Scientist: What are the two sequences?

Colleague: The target is an LpdD-like chaperone-like domain-containing protein from Enterocloster: MGDRIVKGQGRTQVRLEALDTGNGICLCLTGGEAPHVGGVVLAAPRPSLTGQGNSCDLWTATVPGHKDVYLAQKAAGKLCTELQVNVSATVGIHIDGAQKQELEIIGENAMEALDEYITAVKSRRETDGGSHHTG

The starting design is a 75-residue minibinder: MEFKFPGVKLLKEEIDGKTRRYRIIAVVDIDDVEEVYDEIFDQLEIDDDDNVALLIKQHRFPDGKAISLFIIEVR

Modelled complex:
Amino acid sequence: MGDRIVKGQGRTQVRLEALDTGNGICLCLTGGEAPHVGGVVLAAPRPSLTGQGNSCDLWTATVPGHKDVYLAQKAAGKLCTELQVNVSATVGIHIDGAQKQELEIIGENAMEALDEYITAVKSRRETDGGSHHTG
Amino acid sequence: MEFKFPGVKLLKEEIDGKTRRYRIIAVVDIDDVEEVYDEIFDQLEIDDDDNVALLIKQHRFPDGKAISLFIIEVR
């Protein structure tokens, strides 16, 4: 199952593509003028060290000089904690000579796409019976 | 090296010829992690021609804080 969500316009447009594997989600965020692979994040649910709520651990590897990995961390962390599944996230957003305001808009667009995706996943799981029972 | 966030510390520095290796821990709000990331690159004077390997292990807390370990090799 693949989902595609696009937010924003022009140079700050962001595309989210996601595959629900059944026990985890593979997420890809791309955008800008020359999409690429700038980094990868693996997020896994963890019990909180404080004993309250849910936490996650992230492991991140980056291509040198790419700052867009931060956005992958934010997206993977949020998706992991909200859905309690392992998440693989890849990011590749590039804009030549990007201004600070453009980077902020890209971040907002990405998080809006992520929020829409989370809502869609939760809705599908409610329609699909809300839980799985193994035989 | 001196970081503007009190929760950021250099744990280890090894220099072997042209290769530099660092371990940096950051205990900061999740929202500040991007700025810490930027500061680390600035402080280490990493430019476009450097061959950099970066691995980050992070634990995120429900209250919005994170512990991040930056493992960095610059060649």

Scientist: Where do they meet?

Colleague: All the structures and outcomes here are computed predictions, with no binding measurements behind them. The binder's third strand, from Leu54 to Phe61, pairs through backbone hydrogen bonds with the target strand running from Ser55 to Thr62. Alongside it, the binder's first helix faces the target's Gly65, Lys67 and Tyr70. Each candidate is compared with the parent sequence, meaning the best design so far.

Scientist: What happens with tyrosine in place of the binder's Ile30, glutamate in place of Tyr37, histidine in place of Ile56 and leucine in place of Lys57?

Colleague: That candidate ranks worse. In the parent sequence, Tyr37 hydrogen-bonds to the target's His66 backbone, while Ile56 and Lys57 rest against target Thr60 and Trp59. The candidate cannot be placed reliably on the target, and no single mutation can be blamed.

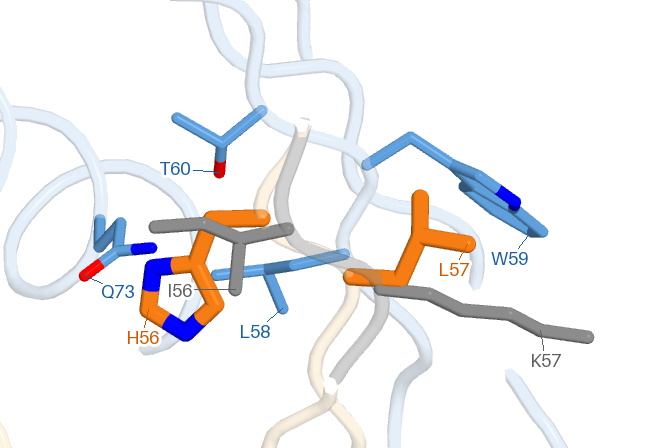
Histidine in place of Ile56 and leucine in place of Lys57, overlaid on the earlier pose near target Trp59 and Thr60, with old side chains gray, new ones orange and target residues blue. In every panel, a dashed line is a polar contact in that particular model; some don't hold up in repeat predictions, and the text doesn't count them.

Scientist: And arginine in place of Ile56, alone?

Colleague: Predicted affinity is lower. Isoleucine lies against target Thr60 and pairs with its backbone, whereas arginine leaves the binding arrangement uncertain. A long, charged side chain probably fits poorly in the middle of the paired strands.

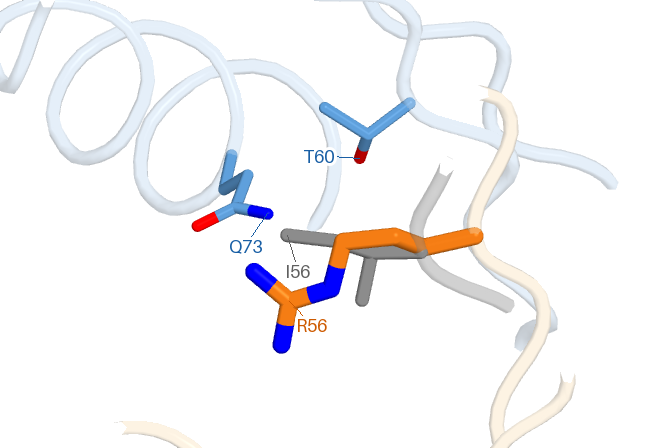
Arginine in place of Ile56, near target Thr60 and Gln73.

Scientist: What about isoleucine in place of Val28, serine in place of Lys57, glutamate in place of Gln58 and methionine in place of Ile71?

Colleague: The ranking is about the same, so the parent sequence stays. Binder positions 28 and 71 make no lasting target contact. Ser57 only grazes target Trp59, and Glu58 keeps the backbone pairing with target Leu58. Elsewhere, binder Tyr37 shifts to target Gln73, and binder Asp38 loses its salt bridge to target Lys67.

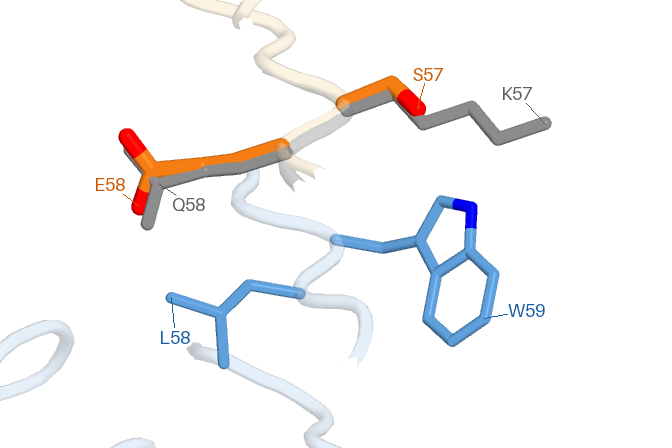
Glutamate in place of Gln58 and serine in place of Lys57, beside target Leu58 and Trp59.

Scientist: How does leucine in place of Ile30 fare?

Colleague: Predicted affinity is essentially unchanged. Both side chains merely brush target Tyr70, so the interface has little to register.

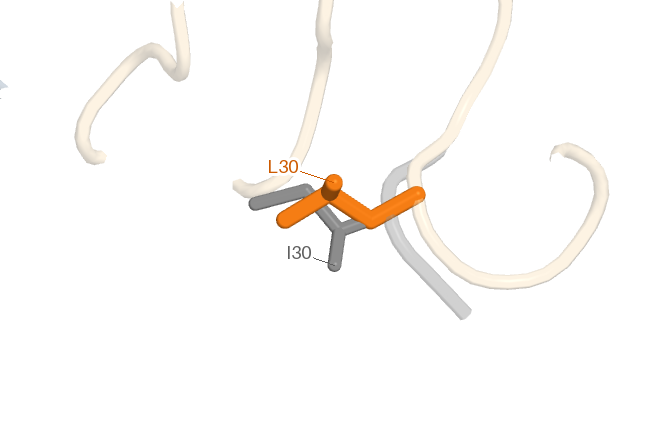
Leucine in place of Ile30, with no target residue near enough to draw.

Scientist: Suppose we take leucine in place of Phe41, valine in place of Arg60, arginine in place of Phe61 and leucine in place of Pro62?

Colleague: That is a predicted loss. The original residues contact the target at Gly65, Cys56, Leu49 and Asn54, respectively, among other places. With all four changed, no dependable complex emerges. Disturbing the strand's end and the helix together may be too much, though their effects cannot be separated.

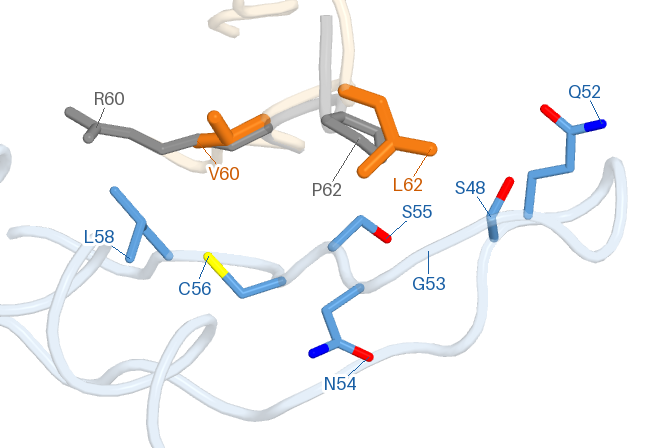
Valine in place of Arg60 and leucine in place of Pro62, near target Ser48, Asn54 and Cys56.

Scientist: What does tyrosine in place of Leu55 do?

Colleague: It ranks level with the parent sequence. Tyrosine covers target Ala61 as leucine does. Binder His59 loses contact with target Leu49, and binder Arg60 its hydrogen bond to target Ser55, without an evident net cost.

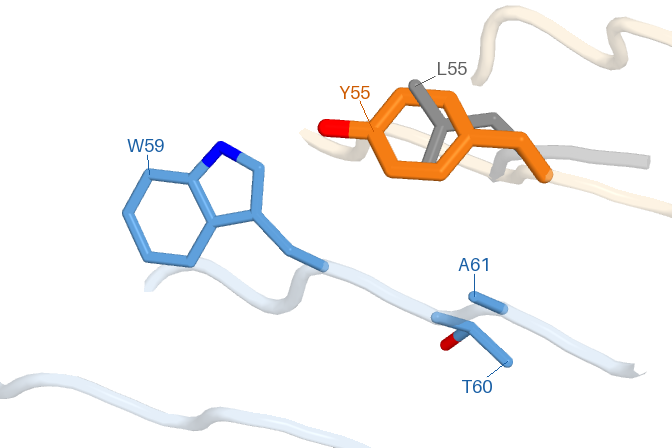
Tyrosine in place of Leu55, beside target Trp59, Thr60 and Ala61.

Scientist: And phenylalanine in place of Leu54, proline in place of Leu55 and leucine in place of Pro62?

Colleague: This candidate ranks worse. Leu54 normally pairs with target Thr62 and Leu55 meets target Ala61, but now the binder's position is unresolved. Proline is a plausible culprit, since it lacks a backbone amide hydrogen and distorts strands, but it is not tested alone.

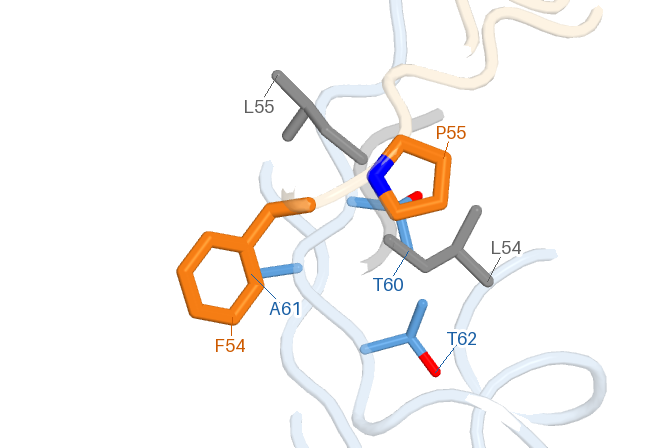
Phenylalanine in place of Leu54 and proline in place of Leu55, opposite target Ala61 and Thr62.

Scientist: What about alanine in place of Val52?

Colleague: There is no appreciable change in rank. Alanine settles against target Pro64, which valine only skims, while binder Tyr37 loses its contacts with target His66 and Val69. The mutation is not kept.

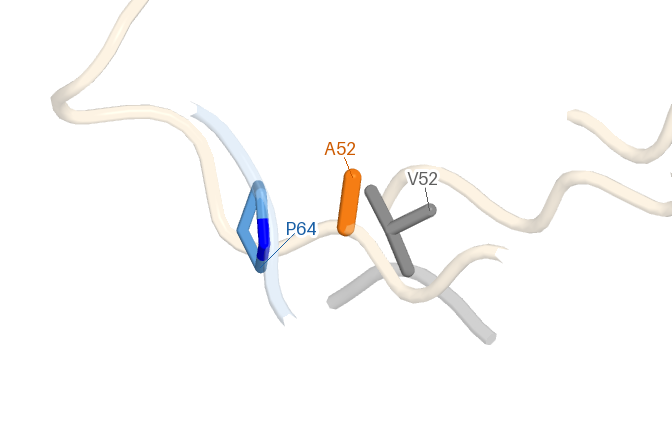
Alanine in place of Val52, next to target Pro64.

Scientist: And tyrosine in place of Ile56?

Colleague: Predicted affinity drops. Isoleucine's fit against target Thr60 gives way to an uncertain placement. Since neutral tyrosine and charged arginine both fare poorly, size or shape may matter more here than charge.

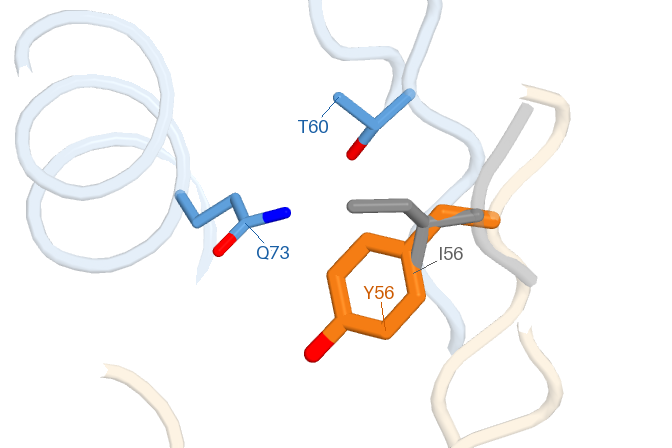
Tyrosine in place of Ile56, near target Thr60 and Gln73.

Scientist: How about isoleucine in place of Leu55?

Colleague: It ranks about the same, leaving the starting design as the parent sequence. Leucine, tyrosine and isoleucine all reach target Ala61, which suggests this contact is undemanding about shape.

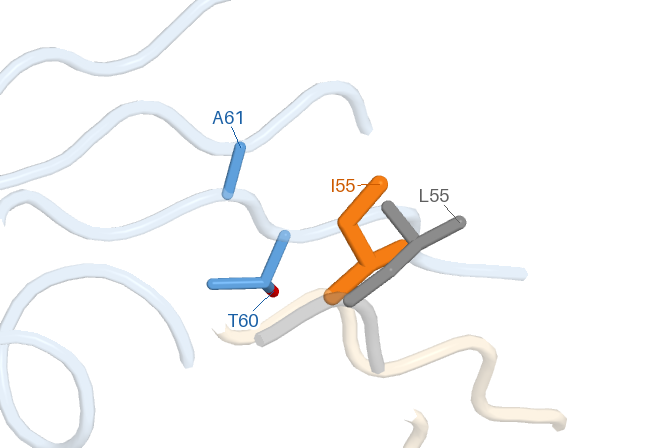
Isoleucine in place of Leu55, beside target Thr60 and Ala61.

Scientist: What comes of leucine in place of Arg60?

Colleague: Predicted affinity is higher, and this becomes the parent sequence. The backbone hydrogen bonds to target Ser55 and Cys56 survive, while the side chain now nestles against target Cys56 and Gly77 instead of Cys56 and Leu58. That largely nonpolar patch probably suits leucine better than a charged residue.

Other contacts shift too. Binder Asp31 gains a salt bridge to target Lys74, and binder Tyr37 and Ile56 meet target Tyr70. Tyr37 leaves target His66 and Val69, and binder Leu54 loses its backbone bond to target Thr62.

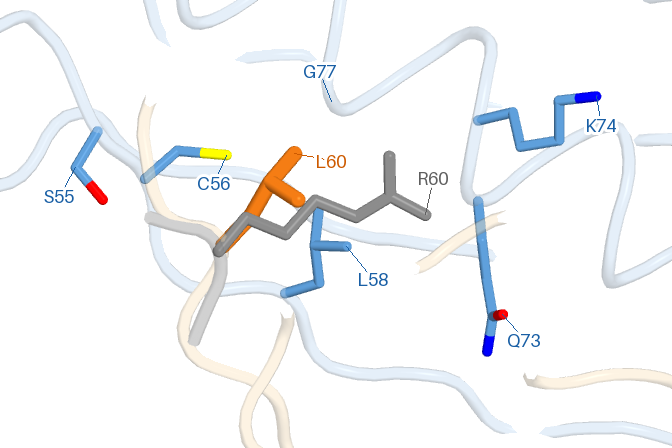
Leucine in place of Arg60, among target Ser55, Cys56, Leu58 and Gly77.

Scientist: On that background, what about asparagine in place of Gln58?

Colleague: The predicted loss is large. Glutamine pairs with target Leu58, leans against it and hydrogen-bonds to target Gln73. With asparagine, one methylene shorter, there is no trustworthy placement. Either the shorter reach or asparagine's weaker preference for strands could be responsible.

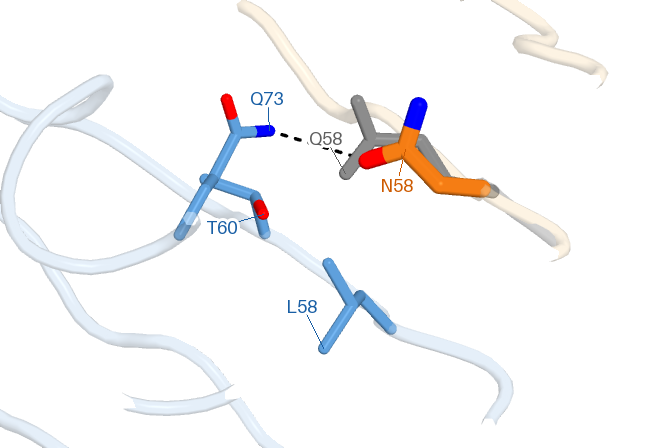
Asparagine in place of Gln58, near target Leu58, Thr60 and Gln73.

Scientist: And serine in place of Lys12, lysine in place of Ile15, glutamine in place of Tyr37 and threonine in place of Gln58?

Colleague: The ranking holds steady, and none is carried forward. Binder positions 12 and 15 have no stable target contact. Gln37 hydrogen-bonds to target Tyr70, where tyrosine bonds to the target's Gly65 backbone, and binder Glu34 gains a salt bridge to target Lys67. Thr58 keeps the pairing with target Leu58 without bonding to Gln73. Threonine favors strands, so strand preference looks the likelier explanation for asparagine's result.

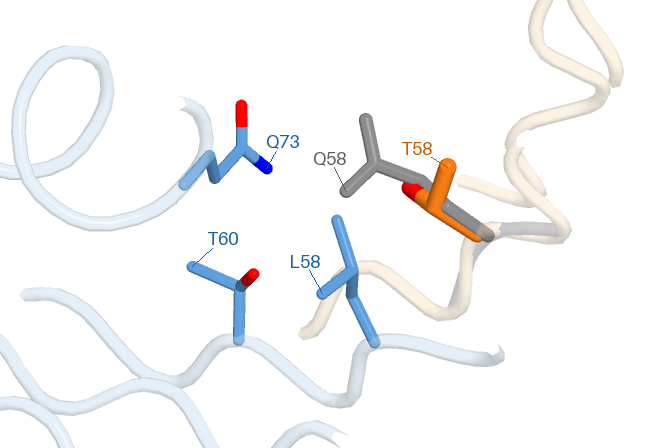
Threonine in place of Gln58, near target Leu58, Thr60 and Gln73.

Scientist: What about valine in place of Ile30, phenylalanine in place of Tyr37, proline in place of Leu54 and arginine in place of Lys57?

Colleague: Together they rank worse. Val30 loses an already faint contact, and Phe37 lacks tyrosine's hydrogen bond to target Gly65. Pro54 still meets target Thr62 but may strain the strand. Arg57 gives up lysine's salt bridge to target Asp57 and approaches the target's similarly charged Arg46. Any of these could contribute.

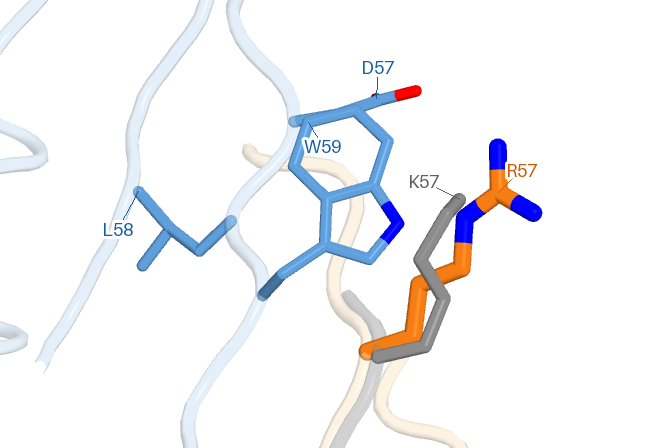
Arginine in place of Lys57, beside target Asp57, Leu58 and Trp59.

Scientist: How does glutamate in place of Asp49 do?

Colleague: It brings a predicted gain and joins Leu60 in the parent sequence. Aspartate in this binder loop has no consistent partner, whereas glutamate touches target Gly65, plausibly through its extra length. The gain comes despite binder Tyr37 losing its hydrogen bond to that glycine and binder Val52 its packing against target Pro64.

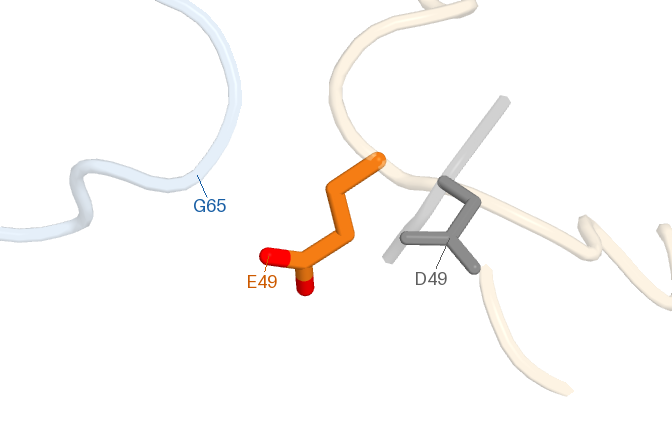
Glutamate in place of Asp49, near target Gly65, with the old binder overlaid on the new pose.

Scientist: And leucine in place of Ile30, leucine in place of Val33, glutamate in place of Tyr37 and glycine in place of Glu45?

Colleague: Predicted affinity is lower. Leu30 sits more loosely against target Gln73 and Lys74, and binder Glu49 leaves target Gly65. Yet Leu33 keeps contact with target Tyr70, and Glu37 adds a hydrogen bond to it, so the contacts give no clear explanation. Gly45, off the interface, might make the binder's loop too flexible.

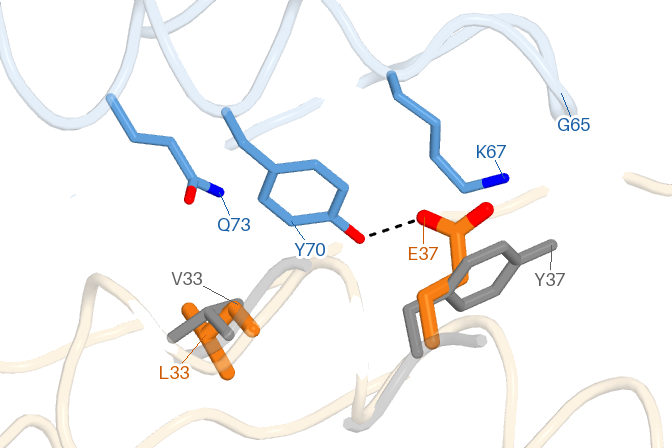
Glutamate in place of Tyr37 and leucine in place of Val33, facing target Lys67 and Tyr70.

Scientist: What about leucine in place of Ile30, arginine in place of Asp50, asparagine in place of Ala53 and threonine in place of Gln58?

Colleague: This candidate ranks better, and all four enter the parent sequence. Leu30 reaches target Leu58 as well as Gln73 and Lys74, while Thr58 keeps its strand pairing but drops the bond to target Gln73. Arg50 only grazes target Pro64, and Asn53 has no regular partner. Binder Asp31 loses its salt bridge, and Ile56 its contact with target Tyr70. The smaller threonine may make room for Leu30, which is neutral alone in the starting design, but no mutation's share is isolated.

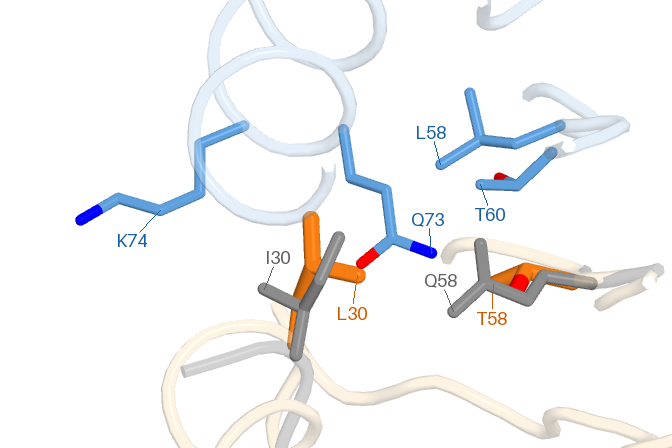
Threonine in place of Gln58 and leucine in place of Ile30, near target Leu58, Gln73 and Lys74.

Scientist: And leucine in place of Val33, glutamine in place of Tyr37 and arginine in place of Lys57?

Colleague: Predicted affinity rises, and all three are kept. Leu33 stays against target Tyr70, while Gln37 hydrogen-bonds to it and also touches target Lys67. Arg57 retains target Trp59 but loses the salt bridge to target Asp57. Binder Leu54 regains its backbone bond to target Thr62, and Ile56 its contact with target Tyr70. A better joint fit of helix and strand may explain it. Each mutation also appears in a neutral or losing candidate, so context seems to matter.

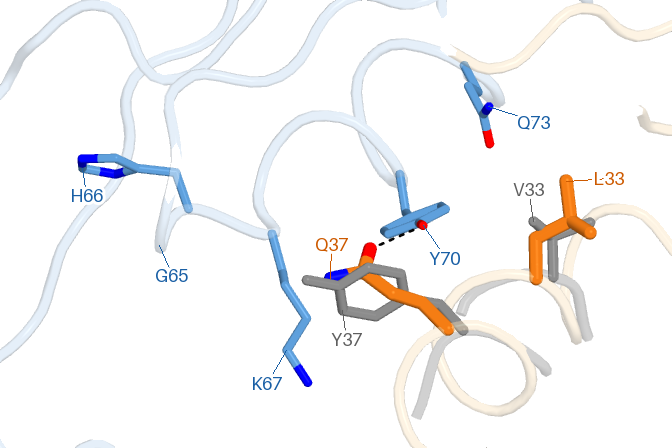
Glutamine in place of Tyr37 and leucine in place of Val33, facing target Lys67 and Tyr70.

Scientist: Which design is best overall?

Colleague: That one, which ranks far better than the start and has a confidently predicted interface: MEFKFPGVKLLKEEIDGKTRRYRIIAVVDLDDLEEVQDEIFDQLEIDDERNVNLLIRTHLFPDGKAISLFIIEVR

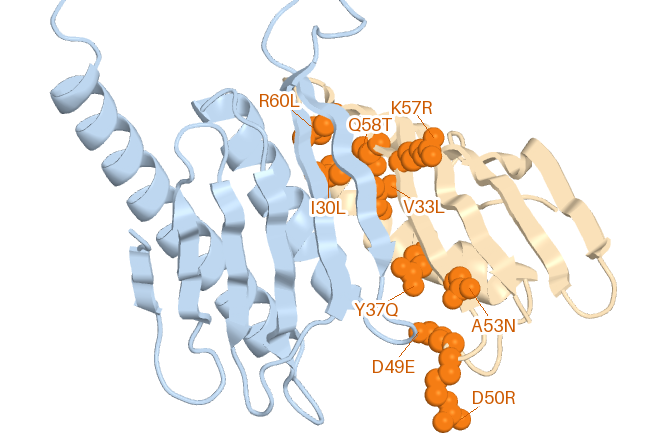
The whole final complex, with the target pale blue, the binder pale orange and side chains that differ from the start as orange spheres.

Scientist: So what does this target want from a binder?

Colleague: The predictions favor a strand whose positions 54, 56, 58 and 60 pair with the backbone of target Thr62, Thr60, Leu58 and Cys56. They favor compact, nonpolar isoleucine at 56, a strand-compatible residue such as threonine or glutamine at 58, and leucine at 60. Binder position 55 accepts several hydrophobic shapes, and a long side chain at 57 covers target Trp59. The binder's His59, Phe61 and Pro62 meet the target loop from Ser48 to Asn54, though none is tested alone.

On the binder's helix, the favored design has leucines at 30 and 33 against target Gln73 and Tyr70, glutamine at 37 bonding to that tyrosine, and acidic residues at 34 and 38 pairing with target Lys67. Glutamate at binder position 49 reaches target Gly65. Only Leu60 and Glu49 bring predicted gains as single mutations.

The predictions argue against arginine or tyrosine at 56 and especially asparagine at 58. Proline at 54 or 55 also looks best avoided, although that evidence comes only from combined mutations.